The target is a CRM domain-containing protein from Archaea, possibly a single domain of it.

Target sequence: MLQQKEIQLGKKGITPEFIKDIENRLEKHRNITLKVGVLKSIRPEGKADVKKYADELVEKLGEKYTVKTLGFSIFLRKWRKARVPKE

Starting binder sequence: SLSPEELAEAILEAMKEAPKNVEKAKQKVAGLFDELGKLVGESEENTDKAEEALDKVADEFMEKANKADEEEAAKMGQVFEFAMQQLDELFAND

Structure prediction before any mutation:
């Protein structure tokens, strides 16, 4: 059984390096969900900060990725079979 | 027998039991993913339907968990992470 992948969003925030790490992980492990833990020190406004990070991830990752928030974590998934829009 | 969409809805209902009993919710979720695995093994169309339905279930469940208090949300998170492990295993059973 494959372990769910997890990474931490830290004080540097969403850098190009962080985005590249996400992209590499989801290319290597297709059809999995990547958990992004948001370090407590960078979310003083709680879920509002988490939502802002999630929105930034949506903008930077592109339309093949889905981004969902649960509590203080962000869950990312890249669709493997997205080829042609369904009607 | 249930469709991929009906199994996904049953998984949502099982996960919603997490605040009351995390372990029982996990047991129900595991059984439902076993059933879903049989359908995914039968065709790629069932795989597509299951993924689409589970994505919607995740949205609905996360919306509820995000409105819950901290203790309930933690239990819901545990069951959700378990479900994500089951989802990953689902595709390993080609």
């Amino acid at each position: 059984m494959l372990q769910q992948k997890e990474i931490q969003l830290g004080k540097k925030g969403i850098t190009p390096e962080f985005i590249k790490d996400i992209e590499n992980r989801l290319e290597k492990h297709r059809n999995i969900t990547l958990k992004v833990g948001v370090l407590k020190s960078i979310r003083p406004e709680g879920k509002a900060d988490v939502k802002k990070y999630a929105d930034e991830l949506v903008e930077k990752l592109g339309e093949k990725y889905t981004v969902k928030t649960l509590g203080f974590s962000i869950f990312l998934r890249k669709w493997r079979k997205a080829r042609v829009p369904k009607e | 027998s249930l469709s991929p969409e009906e199994l996904a809805e049953a998984i949502l209902e099982a996960m919603k039991e997490a605040p009351k009993n995390v372990e029982k919710a996990k047991q129900k979720v595991a059984g439902l993913f076993d059933e879903l695995g049989k359908l995914v093994g039968e065709s790629e169309e069932n795989t597509d339907k299951a993924e689409e339905a589970l994505d919607k279930v995740a949205d609905e469940f996360m919306e509820k968990a995000n409105k819950a208090d901290e203790e309930e949300a933690a239990k819901m998170g545990q069951v959700f992470e378990f479900a994500m492990q089951q989802l990953d295993e689902l595709f390993a059973n080609d």

All structures and binding effects here are predicted, not measured, and may be mistaken.

The first variant is p.Leu87Met/p.Asp94Pro. Leu87, on binder helix 4, rests against target Arg77, while Asp94, at the binder's C-terminus, has no lasting contact with the target. The pair is predicted to improve binding, and it replaces the starting design as the template, the design on which further edits are made. Met87 still lies against Arg77, Pro94 stays free, and binder Met62 loses contact with target Phe75. These contacts do not explain the gain, and neither edit can be credited alone.

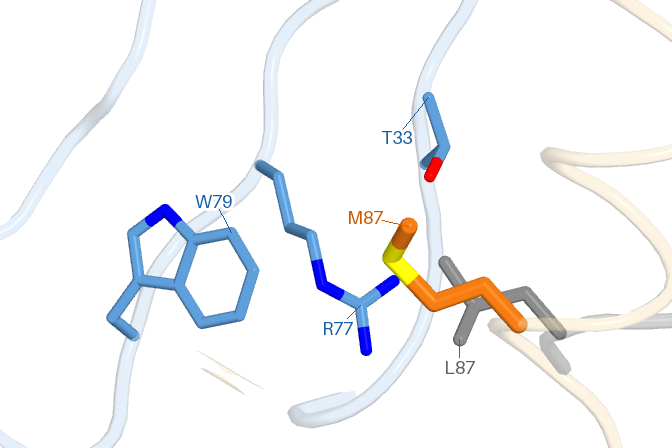
The p.Leu87Met edit beside target Thr33, Arg77 and Trp79, with the old side chain in gray, the new one in orange and target residues in blue. Dashes in these pictures mark polar contacts in a single prediction; the text goes by what most predictions agree on, which may be fewer bonds.

In p.Glu44Asp/p.Ala65Ile/p.Met87Ile, the edits fall on a glutamate that forms a salt bridge with target Arg80, an alanine that grazes target Leu70, and the methionine against target Arg77. The variant scores below the template. It has no reliable predicted placement on the target, so its new contacts are unknown. The shorter aspartate may not reach its partner, or either branched isoleucine may fit poorly.

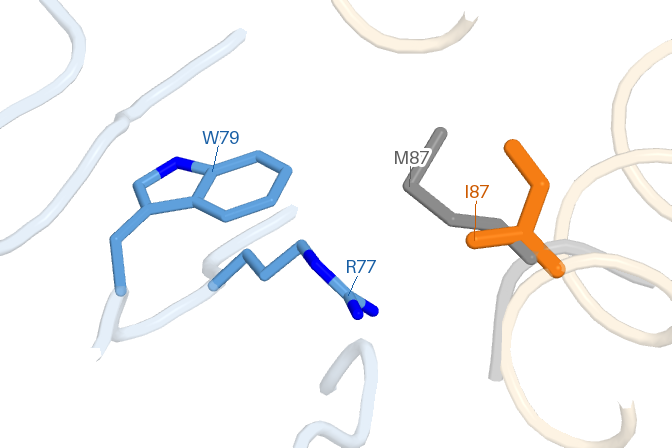
The p.Met87Ile edit with target Arg77 and Trp79.

The single edit p.Met84Asn puts a short polar side chain where a helix 4 methionine meets target Thr33. It is predicted to be tolerated, with no real change, and the template keeps Met84. Asn84 makes the same contact, which suggests that this small, partly polar target residue does not need a long hydrophobic partner.

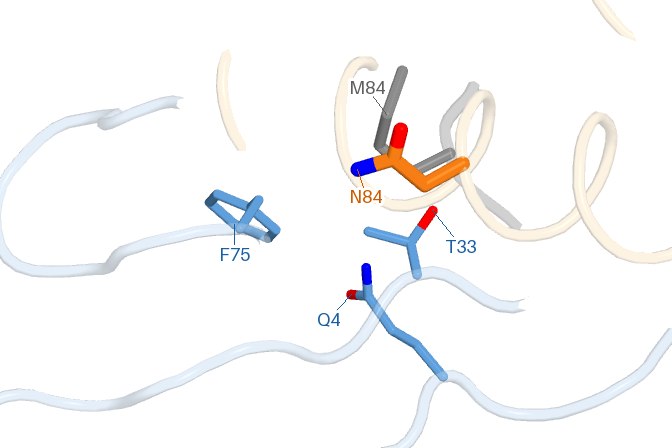
The p.Met84Asn edit among target Gln4, Thr33 and Phe75.

Variant p.Asp59Ala/p.Phe91Tyr removes the binder carboxylate that pairs with target Lys68 from position 59, and adds a hydroxyl to Phe91, which lies against target Asn31 and shares a backbone hydrogen bond with it. The combination is computed to be unfavorable. No dependable complex emerges. Loss of the salt bridge is a plausible cause, though an effect of the tyrosine cannot be excluded.

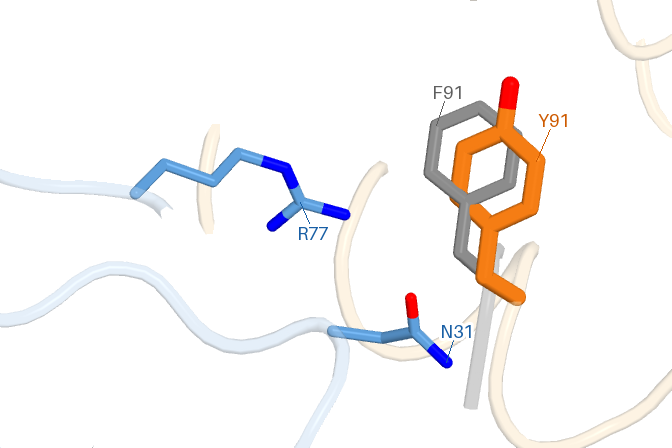
The p.Phe91Tyr edit near target Asn31 and Arg77.

Both edits of p.Glu51Met/p.Ala65Tyr are on binder helix 3. Glu51 lies along target Trp79 and pairs with target Arg80, and Ala65 sits at the edge of target Leu70. Together the edits are predicted to impair binding, and the binder's position becomes uncertain. Methionine could cover a tryptophan ring but cannot form the salt bridge, while tyrosine may need more room than position 65 offers.

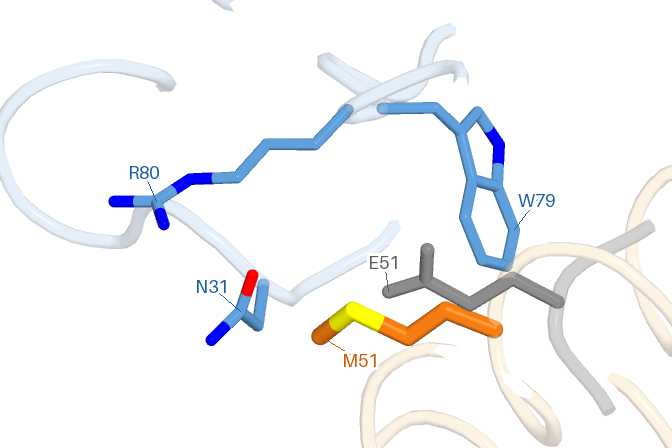
The p.Glu51Met edit with target Asn31, Trp79 and Arg80.

With p.Glu51Ile, the same glutamate, partner to target Trp79 and Arg80, is changed on its own. This variant scores below the template. The binder shifts on the target, leaving Ile51 only brushing Asn31 and Trp79, while binder Asp59 and Met62 gain packing against target Lys68 and Phe75, respectively. Glutamate probably suits the site because its methylene groups can lie on the ring while its charged tip reaches the arginine. Isoleucine has neither the reach nor the charge.

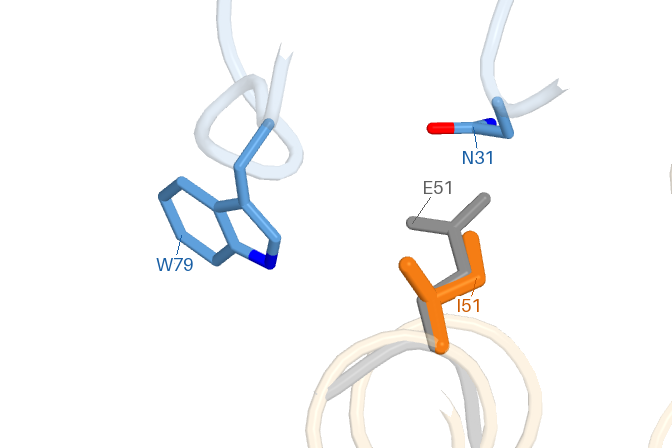
The p.Glu51Ile edit near target Asn31 and Trp79, with the template binder superimposed on the variant's pose.

On helix 4, p.Gly77Glu adds a side chain to a glycine that makes only marginal contact with target Leu70. The variant scores level with the template and is not carried forward. Glu77 does settle against Leu70, but binder Glu81 loses its packing on target Lys35, so the two changes may cancel.

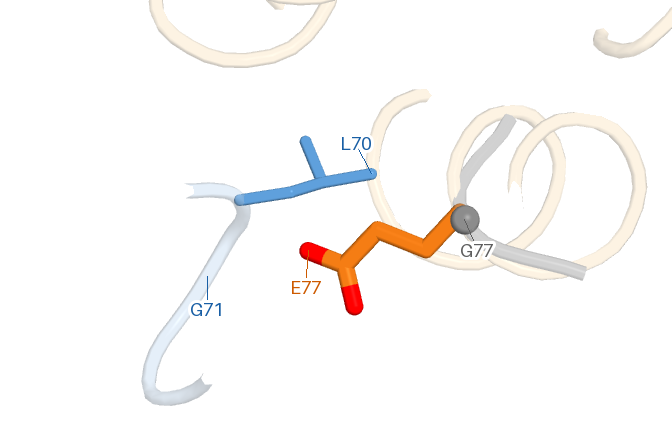
The p.Gly77Glu edit beside target Leu70 and Gly71.

Variant p.Glu51Phe/p.Ala65Ile/p.Asp88Val makes three binder positions more hydrophobic. Glu51 engages target Trp79 and Arg80, and Ala65 skims target Leu70. Asp88 forms salt bridges with target Lys5 and Arg77, sits against Ile32 and Thr33, and hydrogen-bonds to both the backbone and the side chain of Thr33. The set is predicted to be severely damaging, and it yields no trustworthy binding mode. Valine can make none of the aspartate's side-chain polar bonds, a loss that probably compounds the removal of Glu51, although the share of each edit is unknown.

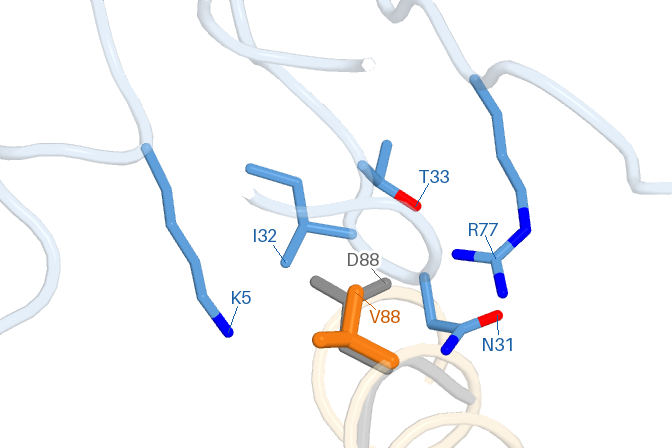
The p.Asp88Val edit among target Lys5, Asn31, Ile32, Thr33 and Arg77, with the variant superimposed on the template's pose.

The edits p.Pro19Ala/p.Ala74Lys lie on binder helices 1 and 4, at residues with no consistent target contact. They are predicted to be tolerated without benefit, and the template is unchanged. Neither new residue engages the target, which fits the neutral result. Elsewhere, binder Asp55 gains a backbone hydrogen bond with target Lys68 and binder Met87 reaches target Trp79, to no evident effect.

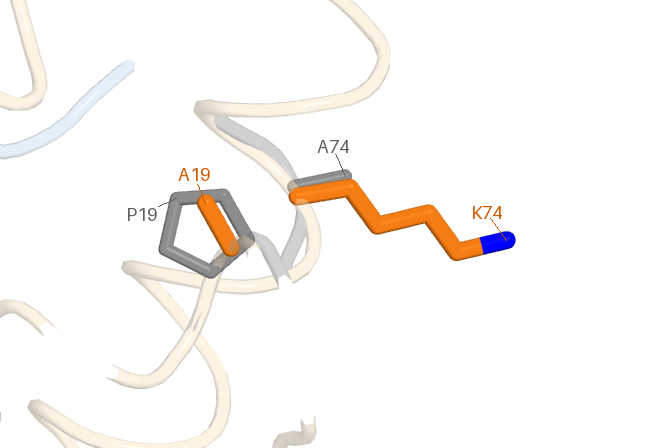
The p.Pro19Ala/p.Ala74Lys edits, with no target residue near enough to be drawn.

In p.Asp59Ile/p.Asn66Arg/p.Ala92Ile, the replaced aspartate pairs with target Lys68 and the alanine lightly touches target Asn31. Binder Asn66 rests on target Leu70 and hydrogen-bonds to the backbone on either side of it, at Thr69 and Gly71. The variant is computed to be strongly unfavorable and cannot be placed with confidence. Arginine is probably too long to reproduce the amide's bonds, and it brings positive charge to a basic surface just as an acid is removed. Any of the three edits could contribute.

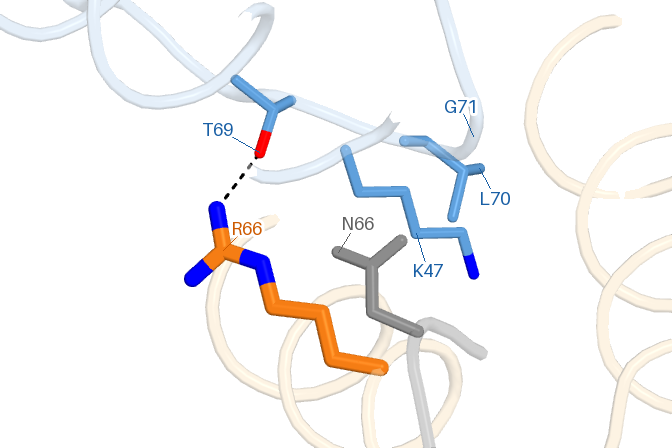
The p.Asn66Arg edit with target Lys47, Thr69, Leu70 and Gly71.

Two aromatic residues enter with p.Met62Trp/p.Glu81Tyr. Binder Met62 lies over target Lys68 and Thr69, while binder Glu81 contacts target Phe75 and both packs and forms a salt bridge with target Lys35. The pair is predicted to impair binding. The modelled complex is too uncertain to read, but crowding by tryptophan and loss of the Lys35 charge pair are both reasonable explanations.

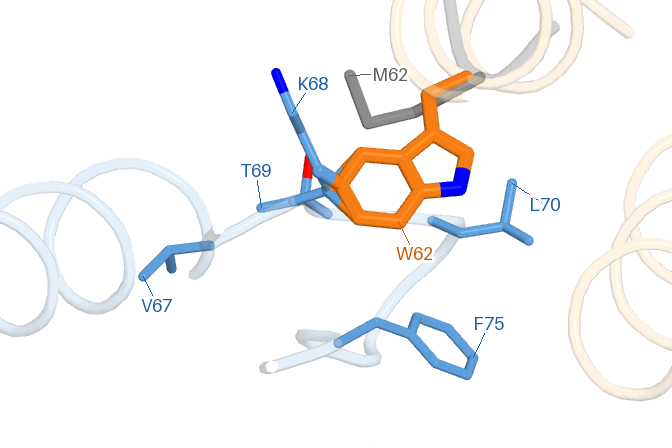
The p.Met62Trp edit among target Val67, Lys68, Thr69, Leu70 and Phe75.

Variant p.Glu51Leu/p.Glu81Met exchanges two binder glutamates for nonpolar residues of similar size. The first faces target Trp79 and Arg80, the second target Lys35 and Phe75. It scores far below the template, with no reliable docked structure. Each glutamate serves an aromatic residue and a basic one together, and the result suggests that hydrophobic packing alone cannot stand in for both salt bridges.

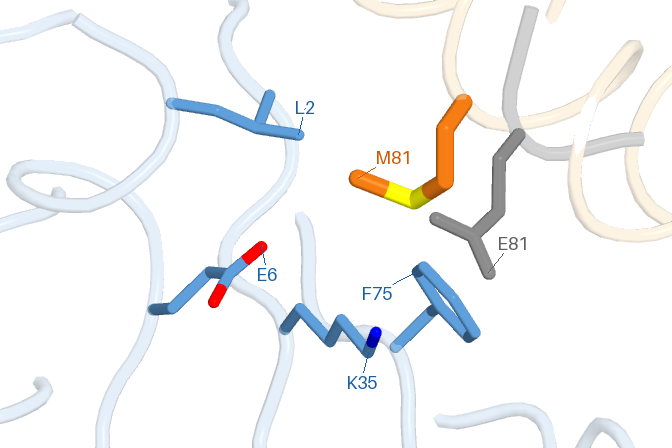
The p.Glu81Met edit near target Leu2, Glu6, Lys35 and Phe75.

Toward the binder's C-terminus, p.Gln85Arg/p.Asp88His/p.Ala92Val alters a glutamine with no regular target contact, the aspartate that engages target Lys5, Ile32, Thr33 and Arg77, and an alanine at the fringe of target Asn31. The combination is predicted to be damaging, and its contacts cannot be assigned. Losing the Asp88 carboxylate is again a likely cause, perhaps aggravated by the arginine's positive charge, but no variant changes position 88 alone.

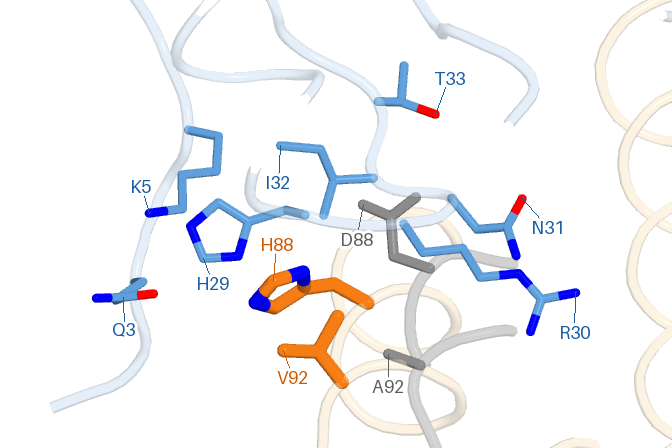
The p.Asp88His/p.Ala92Val edits with target Gln3, Lys5, His29, Arg30, Asn31, Ile32 and Thr33.

The edit p.Ala58Leu enlarges a helix 3 residue that sits against target Lys68. It is computed to be favorable, and this variant becomes the template. Leu58 keeps the contact, binder Phe80 now also meets Lys68, and binder Asp55 gains a backbone hydrogen bond with it. Binder Met87 reaches target Trp79 as well. Those last two contacts also appear in the neutral p.Pro19Ala/p.Ala74Lys variant, so the likelier source of the gain is better enclosure of the lysine's hydrocarbon stem, with nearby binder aspartates satisfying its charge.

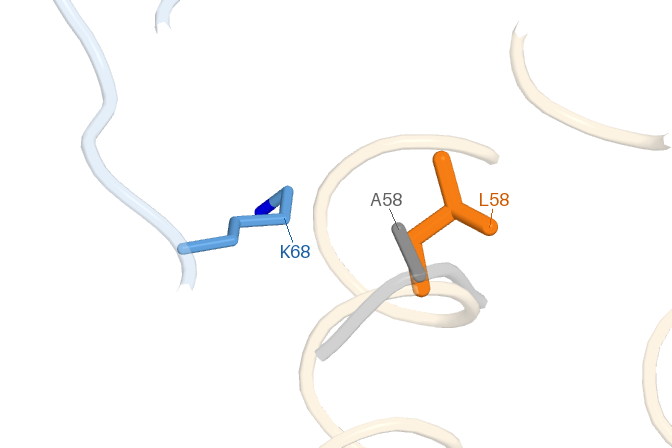
The p.Ala58Leu edit beside target Lys68.

Variant p.Thr47Ala/p.Met62Ala/p.Pro94Ser trims two helix 3 side chains and changes the terminal residue. Binder Thr47 just brushes target Arg80, Met62 covers target Lys68 and Thr69, and Pro94 has no stable partner. The set is predicted to be highly advantageous and is adopted as the template.

The new residues touch the target only lightly: Ala47 at Arg80, Ala62 at Thr69 and Leu70, and Ser94 at Asn31 and Arg80. The clearer gains are elsewhere. Binder Glu44 packs and forms a salt bridge with target Lys81, and binder Glu51 hydrogen-bonds to the backbone of target Arg80, although binder Met87 leaves target Trp79. Smaller side chains may let helix 3 seat better against this target loop, but the benefit cannot be assigned to one edit.

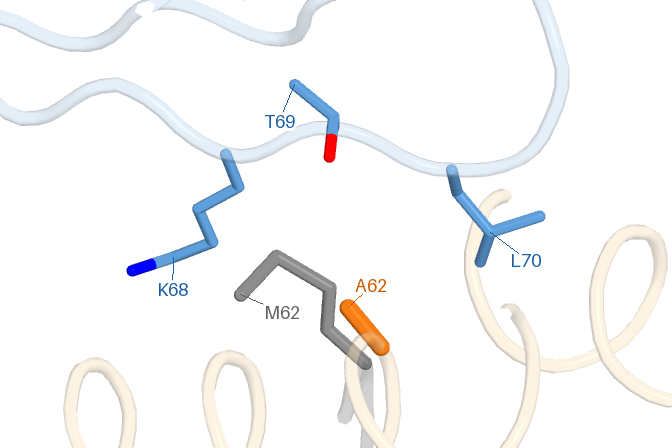
The p.Met62Ala edit with target Lys68, Thr69 and Leu70.

In p.Ala47Tyr/p.Leu58Glu, a ring replaces the alanine that grazes target Arg80, and an acid replaces the leucine on target Lys68. The variant scores far below the template. Tyr47 packs against Arg80, and Glu58 keeps the Lys68 contact and adds a salt bridge. However, binder Glu44 loses its hold on target Lys81, and binder Glu51 loses its bond to the Arg80 backbone. The tyrosine may prop the helix away from the loop, and another acid may offer little to a lysine already served by binder Asp55 and Asp59.

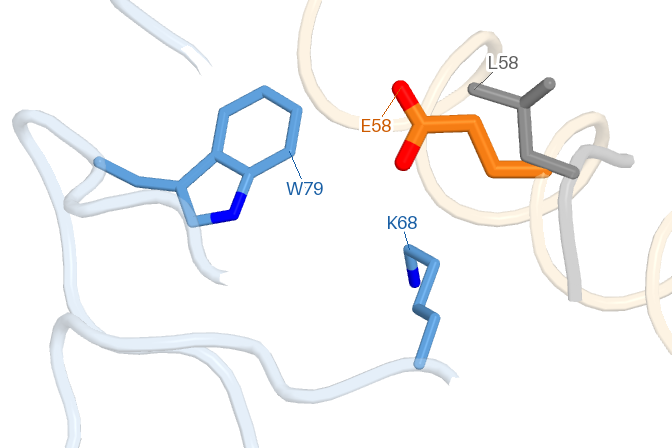
The p.Leu58Glu edit near target Lys68 and Trp79.

The edit p.Ala47Trp changes only the binder alanine at the edge of target Arg80. It is predicted to impair binding greatly. Trp47 lies against the arginine and binder Met87 regains target Trp79, but the links from binder Glu44 to target Lys81 and from binder Glu51 to the Arg80 backbone disappear again. An aromatic ring is often a good partner for arginine, yet here its bulk appears to displace more valuable polar contacts.

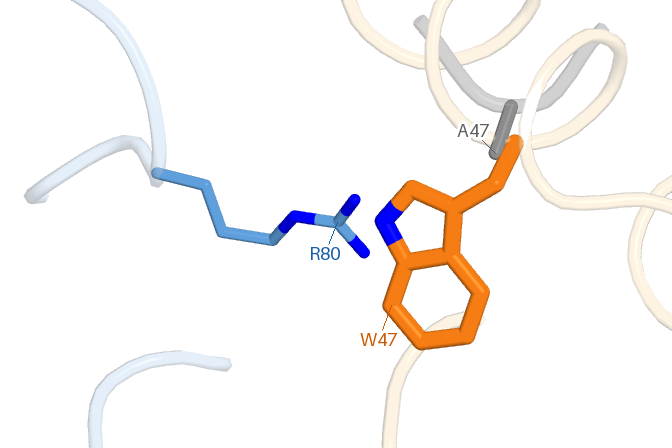
The p.Ala47Trp edit beside target Arg80.

With p.Ala47Arg, the same lightly contacting alanine becomes long, flexible and positively charged. This edit is computed to be strongly unfavorable. Binder Arg47 presses against target Arg80, bringing like charges together, and the same Glu44 and Glu51 contacts are lost from the binder. Repulsion may add to the cost, but since the uncharged rings accompany the same losses, size is the more likely common cause.

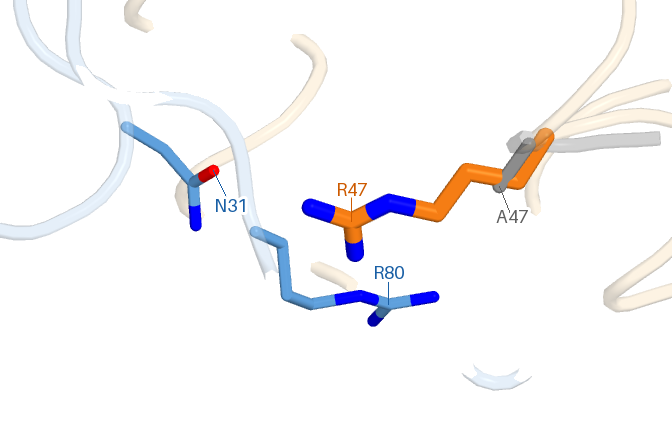
The p.Ala47Arg edit with target Asn31 and Arg80.

The best design overall is the template carrying p.Thr47Ala/p.Ala58Leu/p.Met62Ala/p.Leu87Met/p.Asp94Ser relative to the start. It scores far above the starting design, and its interface is predicted with confidence.

Final binder sequence: SLSPEELAEAILEAMKEAPKNVEKAKQKVAGLFDELGKLVGESEENADKAEEALDKVLDEFAEKANKADEEEAAKMGQVFEFAMQQMDELFANS

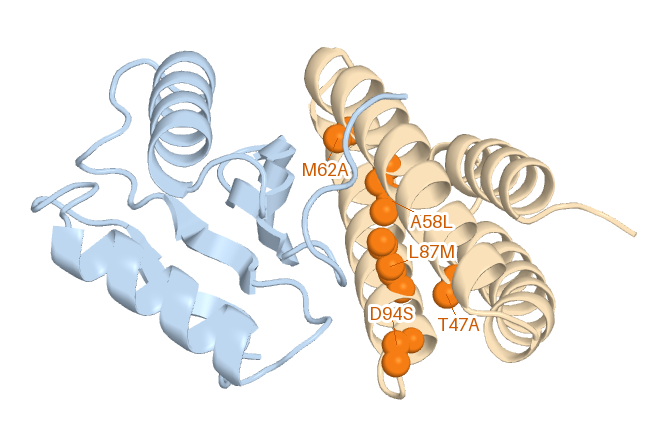
The whole final complex, with the target in pale blue, the binder in pale orange and the side chains that differ from the start as orange spheres.

The predictions favor a binder that meets this basic surface with acidic side chains along helices 3 and 4. On helix 3, Glu44 and Asp48 pair with target Arg80 and Lys81, Glu51 spans target Trp79 and Arg80, and Asp55 and Asp59 pair with target Lys68. On helix 4, Glu81 serves target Lys35, and Asp88 serves target Thr33 and Arg77. The case for Glu51 includes a single edit, whereas the other acids are supported by combined edits or by modelled contacts alone. A short amide at binder position 66 suits the target backbone at Thr69 and Gly71.

Hydrophobic side chains are favored between these polar anchors: binder Leu58 on target Lys68, Phe80 on target Lys68, Leu70 and Phe75, Met87 on target Arg77, and Phe91 on target Asn31 and Arg80. Binder position 47 is best kept small, and alanine also fits at 62 and 65, on less direct evidence. Binder positions 19, 74, 77 and 84 accept the substitutions tried. The predictions argue against trading interface acids for hydrophobic residues, adding positive charge opposite the target's lysines and arginines, and placing bulk at binder position 47, where one added contact comes at the expense of the neighboring bonds to target Arg80 and Lys81.